The surface covered by the binder, a nanobody, was a mostly helical face of a tetratricopeptide repeat protein from Pseudomonadota, where aromatic and aliphatic side chains lay among polar ones. All structures and binding effects described here were computed, and none was measured.

Target sequence: NLGVMYANGQGVRQDDAQAVQWFRKAAEQGVAEAQYILGMAYADGQGVRQDDAQAVQWFRKAAEQGYADAQFNLGVMYANGQGVRQDNAQAVQWYRKAAEQGYADAQYNLGVMYENGRGVRQDYAQAVQ

Starting nanobody: QVQLQESGGGLVQAGGSLRLSCAASGTTFNIVNRGWYRQAPGKERELVAGIFRNGFIIYADSVKSRFTISRDNAKNTVYLQMNSLKPEDTAVYYCAAVTFRGRIDMYWGQGTQVTVSS

Residues are numbered sequentially along each chain, not by an antibody scheme. In the starting model, the binder's CDR2 lay over target residues from Trp22 to Glu33, CDR3 reached Ala19, Phe23, Ile37 and Met40, and the framework met Asp15, Gln18 and Trp22. Each candidate was made from, and compared with, the best design so far, called the template.

The change F56R replaced a CDR2 phenylalanine that rested against target Ala26, Gln29 and Val31. The candidate ranked level with the template and was not kept. Arginine retained Val31 and hydrogen-bonded to the Gln29 backbone, perhaps offsetting the lost nonpolar contact.

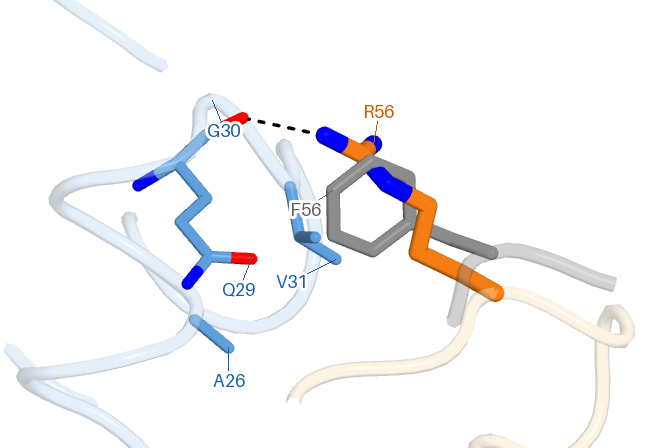
F56R beside target Ala26, Gln29, Gly30 and Val31, with the old side chain gray, the new one orange and target residues blue. Throughout, dashed lines are the polar contacts of just the one model drawn; some don't hold up in repeat predictions, and the text doesn't count them.

I51L altered a CDR2 residue that only grazed target Trp22. Predicted binding was essentially unchanged, and the template stood. Leucine was just as peripheral, which probably explains the indifference.

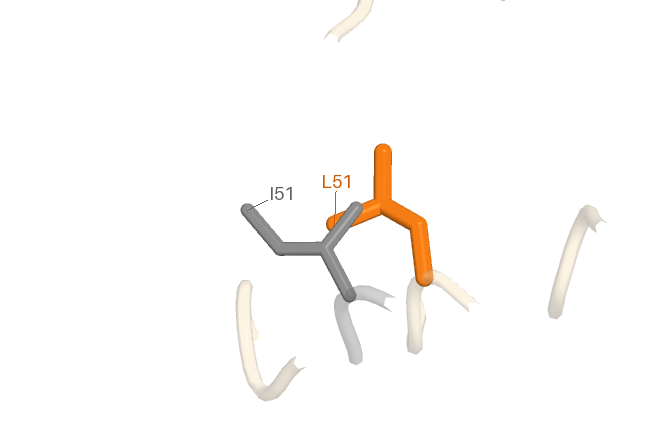
I51L, with no target residue near enough to be drawn.

G35D, F52L and F56W were made together. Binder Gly35 had scarcely reached target Trp22, Phe52 had contacted Trp22, Phe23 and Ala26, and Phe56 had covered Ala26, Gln29 and Val31. By the score, the candidate was equivalent to the template, which stayed. Asp35 hydrogen-bonded to Trp22, but neither Leu52 nor Trp56 held Ala26, so gains and losses may have cancelled.

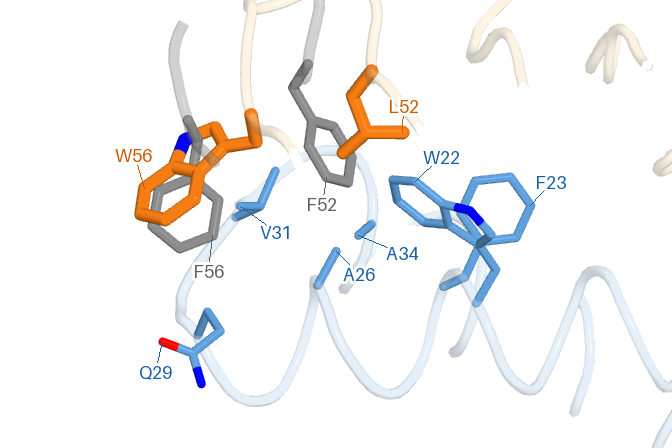
F52L and F56W with target Trp22, Phe23, Ala26, Gln29, Val31 and Ala34.

In CDR3, I104L exchanged an isoleucine that touched target Ala19, Phe23, Ile37 and Gln46. The ranking hardly moved, and isoleucine was retained. Leucine preserved a backbone hydrogen bond to Gln46 and met Ala19, Val20, Phe23 and Ile37, suggesting that either aliphatic shape suited this patch.

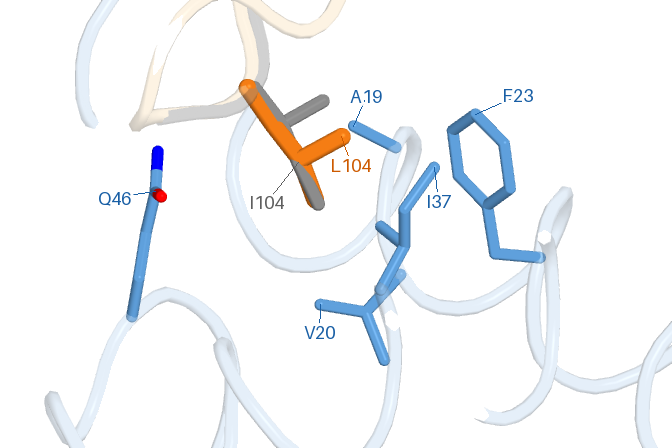
I104L with target Ala19, Val20, Phe23, Ile37 and Gln46, the old binder overlaid on the new pose.

R53Y removed the CDR2 arginine that formed a salt bridge with target Glu33. Predicted binding remained about the same, and the change was not adopted. Tyrosine lay against Glu33 and hydrogen-bonded to it, apparently an adequate substitute for the charge pair.

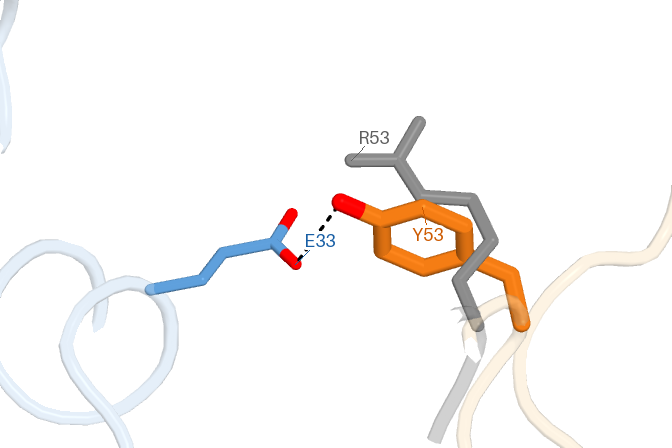
R53Y beside target Glu33.

The next candidate combined G35W, V98N and R103H. Binder Gly35 had been at the fringe of target Trp22, Val98 against Trp22 and Phe23, and Arg103 against Gln46, near the like-charged Arg13. It ranked far lower and was discarded. No reliable pose emerged, so contacts could not explain the result. Crowding by tryptophan or a polar amide against the aromatic rings were possible causes, but neither was isolated.

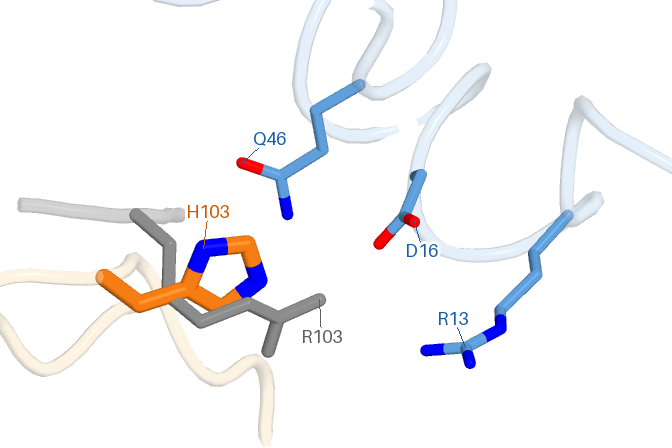
R103H with target Arg13, Asp16 and Gln46, the candidate overlaid on the earlier design's pose.

Y59E put a negative charge in place of a CDR2 tyrosine that only brushed target Lys25. The candidate was comparable by the score, leaving the template in place. Glutamate formed no salt bridge with the lysine and was presumably too peripheral to benefit from its charge.

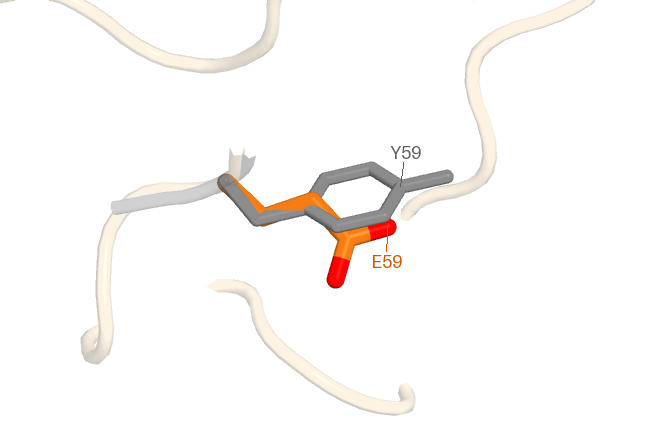
Y59E, with no target residue close enough to show.

F52M, V98I and R103H changed two binder residues that contacted target Trp22 and Phe23, along with the arginine near target Arg13. Predicted binding was stronger, and this candidate became the template. Met52 reached Phe23, Val31 and Ala34, Ile98 added Ala19 to both aromatic contacts, and His103 barely met Gln46. Better nonpolar fit and relief of charge repulsion were both plausible, although no single change could be credited.

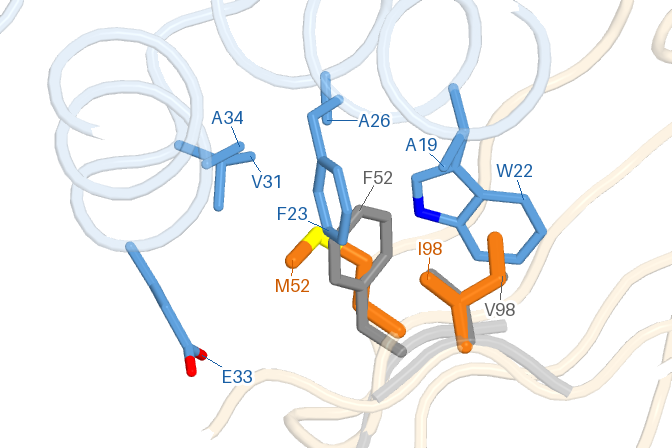
F52M and V98I with target Ala19, Trp22, Phe23, Ala26, Val31, Glu33 and Ala34.

F100L shortened the CDR3 side chain that spanned target Tyr36, Ile37 and Met40. The candidate was far inferior by the score and was dropped. Leucine kept Tyr36 and Ile37 but missed Met40, and binder Asn33 and Ile58 lost contacts elsewhere. The ring's reach may have helped seat the whole binder.

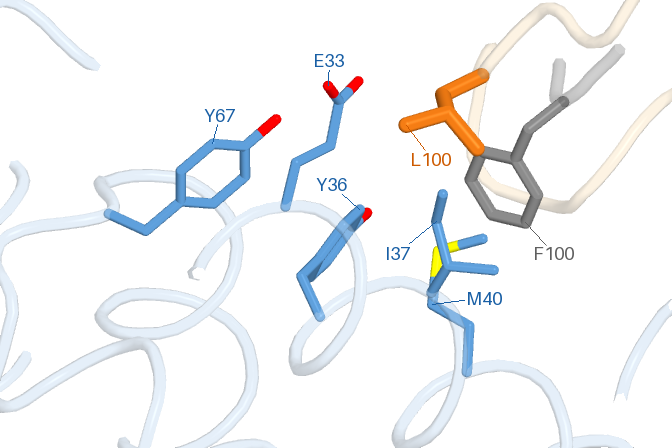
F100L with target Glu33, Tyr36, Ile37, Met40 and Tyr67.

F100Y, I104L and M106F all fell in CDR3. Phe100 had lain on target Tyr36, Ile37 and Met40, Ile104 on Phe23, Ile37 and Gln46, and Met106 on Asp15, Gln18 and Ala19. Predicted binding was much weaker, so none was kept. Tyr100 gained a hydrogen bond to Glu33, but Leu104 lost Phe23 and the backbone bond to Gln46, Phe106 shifted toward Asp16, and the framework's hydrogen bonds to Gln18 disappeared. Since I104L alone had been neutral on the earlier template, the other changes or the combination were likelier causes.

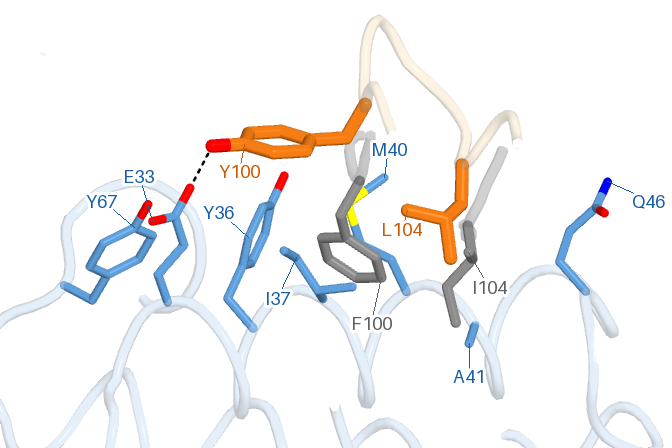
I104L and F100Y near target Glu33, Tyr36, Ile37, Met40, Ala41 and Gln46, the old binder overlaid on the new pose.

F56S removed the CDR2 ring covering target Ala26, Gln29 and Val31. This candidate ranked higher and became the template. Serine itself hardly reached Val31, but binder Met52 gained Ala26 and the backbone of Ile57 hydrogen-bonded to Gln29. A small residue may have let the loop settle in a way that bulky phenylalanine, arginine and tryptophan did not.

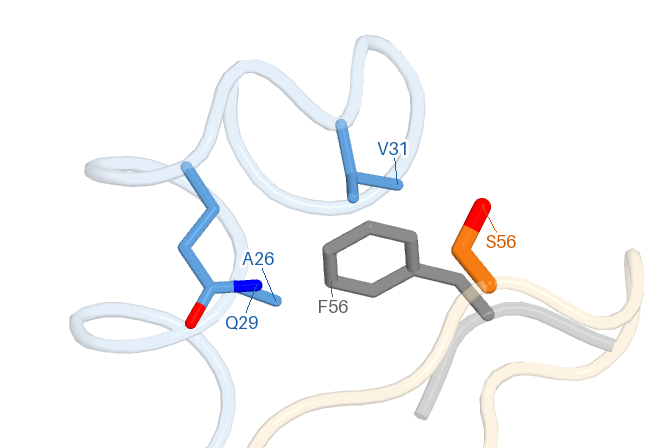
F56S with target Ala26, Gln29 and Val31.

I104R introduced a charge where the binder's isoleucine met target Phe23, Ile37 and Gln46. The candidate ranked far below the template and was set aside. Its pose was too uncertain to assign contacts, but a long, charged side chain was probably ill suited to this largely nonpolar site.

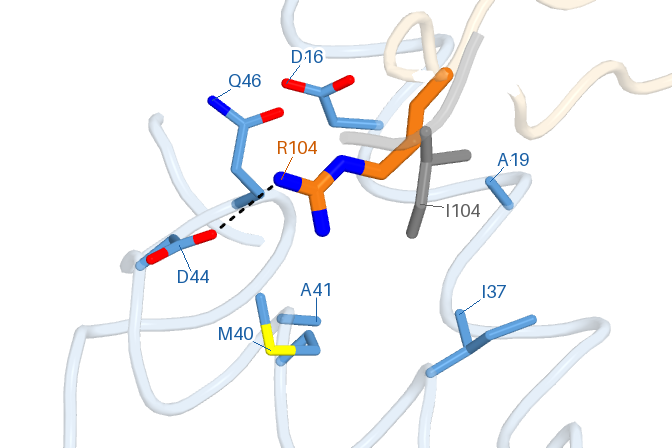
I104R with target Asp16, Ala19, Ile37, Met40, Ala41, Asp44 and Gln46.

G50Y added a ring at a CDR2 glycine that had minimal contact with target Trp22. Predicted binding was much weaker, and glycine stayed. Tyrosine did lie against Trp22, but binder Asn33 and Met52 lost their contacts with it. The added bulk seemed to displace its neighbors rather than fill a vacancy.

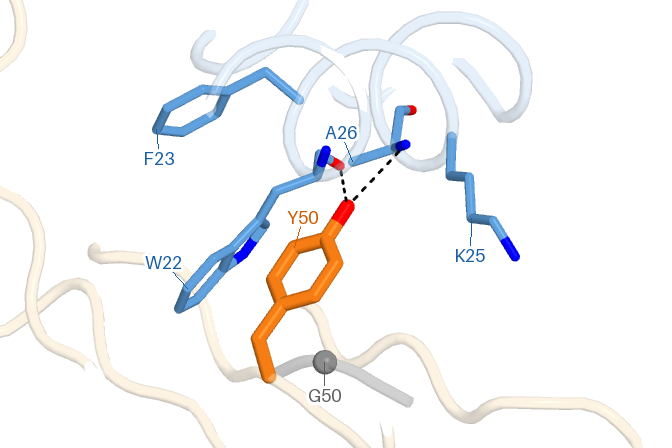
G50Y with target Trp22, Phe23, Lys25 and Ala26.

I58E replaced a CDR2 isoleucine resting on target Trp22, Lys25 and Ala26. The result was inferior by the score and was not carried forward. Glutamate only skimmed Trp22, Lys25 and Gln29, and the bond from binder Ile57 to Gln29 was lost. Nonpolar contact had apparently been surrendered with no salt bridge in return.

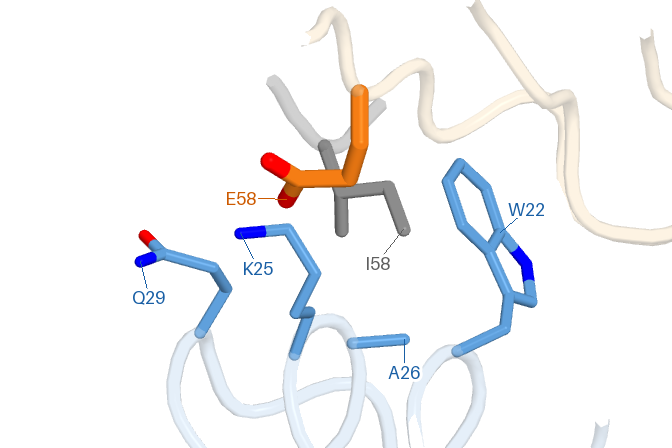
I58E with target Trp22, Lys25, Ala26 and Gln29.

N33Y, I51L and F100Y came as a set. Binder Asn33 had contacted target Trp22, Ile51 had grazed it, and Phe100 had spanned Tyr36, Ile37 and Met40. The candidate ranked lower, and the template was retained. The new residues kept those contacts, yet framework Tyr37 lost Trp22, and both it and Arg45 lost hydrogen bonds to target Gln18. With I51L previously neutral, one or both new tyrosines may have shifted the binder.

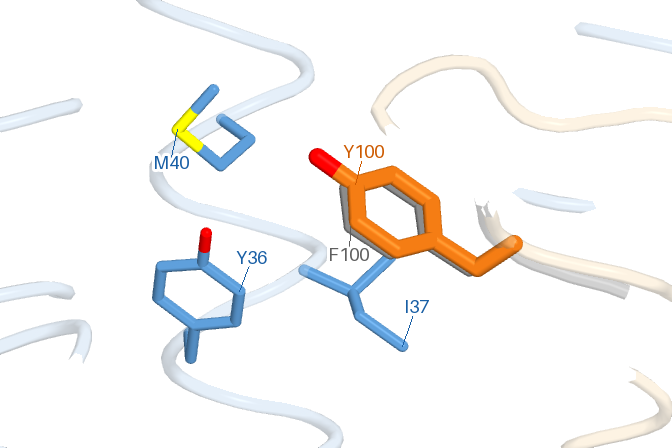
F100Y with target Tyr36, Ile37 and Met40.

N33L exchanged the CDR1 asparagine beside target Trp22 for a nonpolar residue of similar size. Superior by the score, this candidate became the template. Leucine contacted both Trp22 and Phe23, binder Val32 gained Phe23 and Ile37, and Tyr37 hydrogen-bonded to Trp22, although a salt bridge from binder Asp61 to Lys25 was lost. A compact aliphatic group probably matched the aromatic pair better than an amide.

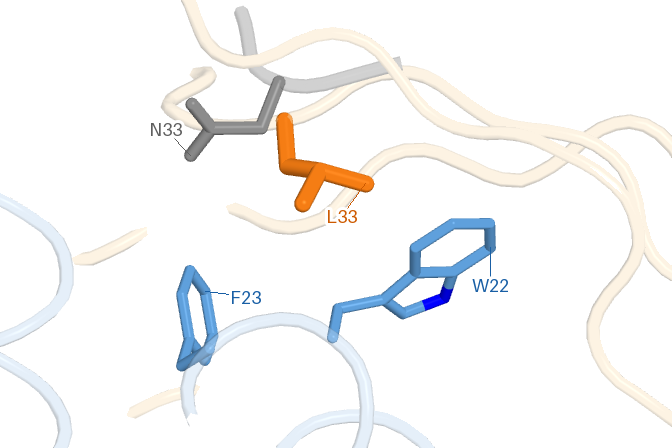
N33L with target Trp22 and Phe23.

I104G deleted the CDR3 side chain lying against target Phe23, Ile37 and Gln46. Predicted binding was far weaker, and the change was rejected. The backbone hydrogen bond to Gln46 survived while the side-chain contacts vanished, implying that the bond alone was insufficient. Glycine may also have loosened the loop.

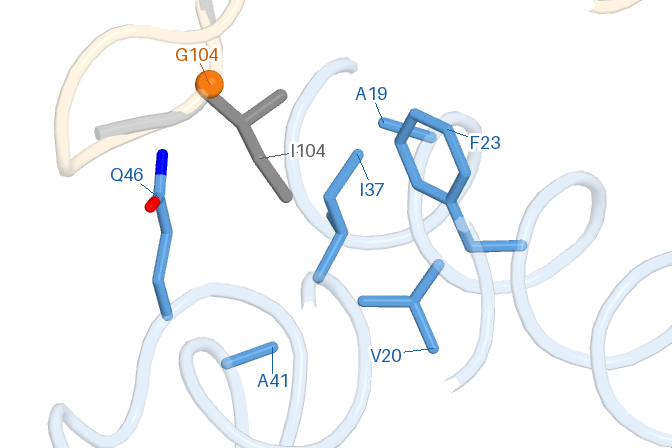
I104G with target Ala19, Val20, Phe23, Ile37, Ala41 and Gln46.

The best design overall carried N33L, F52M, F56S, V98I and R103H. It ranked far higher than the starting nanobody, and its interface was predicted with confidence.

Final nanobody: QVQLQESGGGLVQAGGSLRLSCAASGTTFNIVLRGWYRQAPGKERELVAGIMRNGSIIYADSVKSRFTISRDNAKNTVYLQMNSLKPEDTAVYYCAAITFRGHIDMYWGQGTQVTVSS

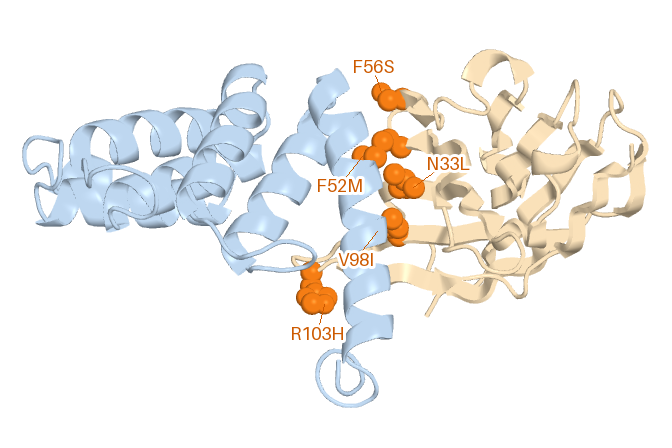
The final complex, with the target pale blue, the binder pale orange and side chains that differ from the start as orange spheres.

Taken together, the predictions favored medium-sized nonpolar side chains around target Trp22 and Phe23, supplied by binder Leu33, Met52, Ile58 and Ile98, although Met52 and Ile98 were tested only jointly with His103. Around target Ile37, they favored phenylalanine at binder position 100, reaching Met40, and an aliphatic residue at 104, where leucine alone could stand in for isoleucine. A small serine was preferred at 56. Polar contacts bordered this core, linking binder Tyr37 to target Gln18, Ile57 to Gln29, Arg53 to Glu33, His103 and the Ile104 backbone to Gln46, and Trp108 to Asp15. The single changes tried at binder positions 51, 53 and 59 made little difference. The predictions disfavored charge at 58 or 104, shrinking the side chain at 100 or 104, and a bulky ring at 50. Tyrosine at 100 and tryptophan at 35 remained suspect, having appeared only in combinations that ranked lower.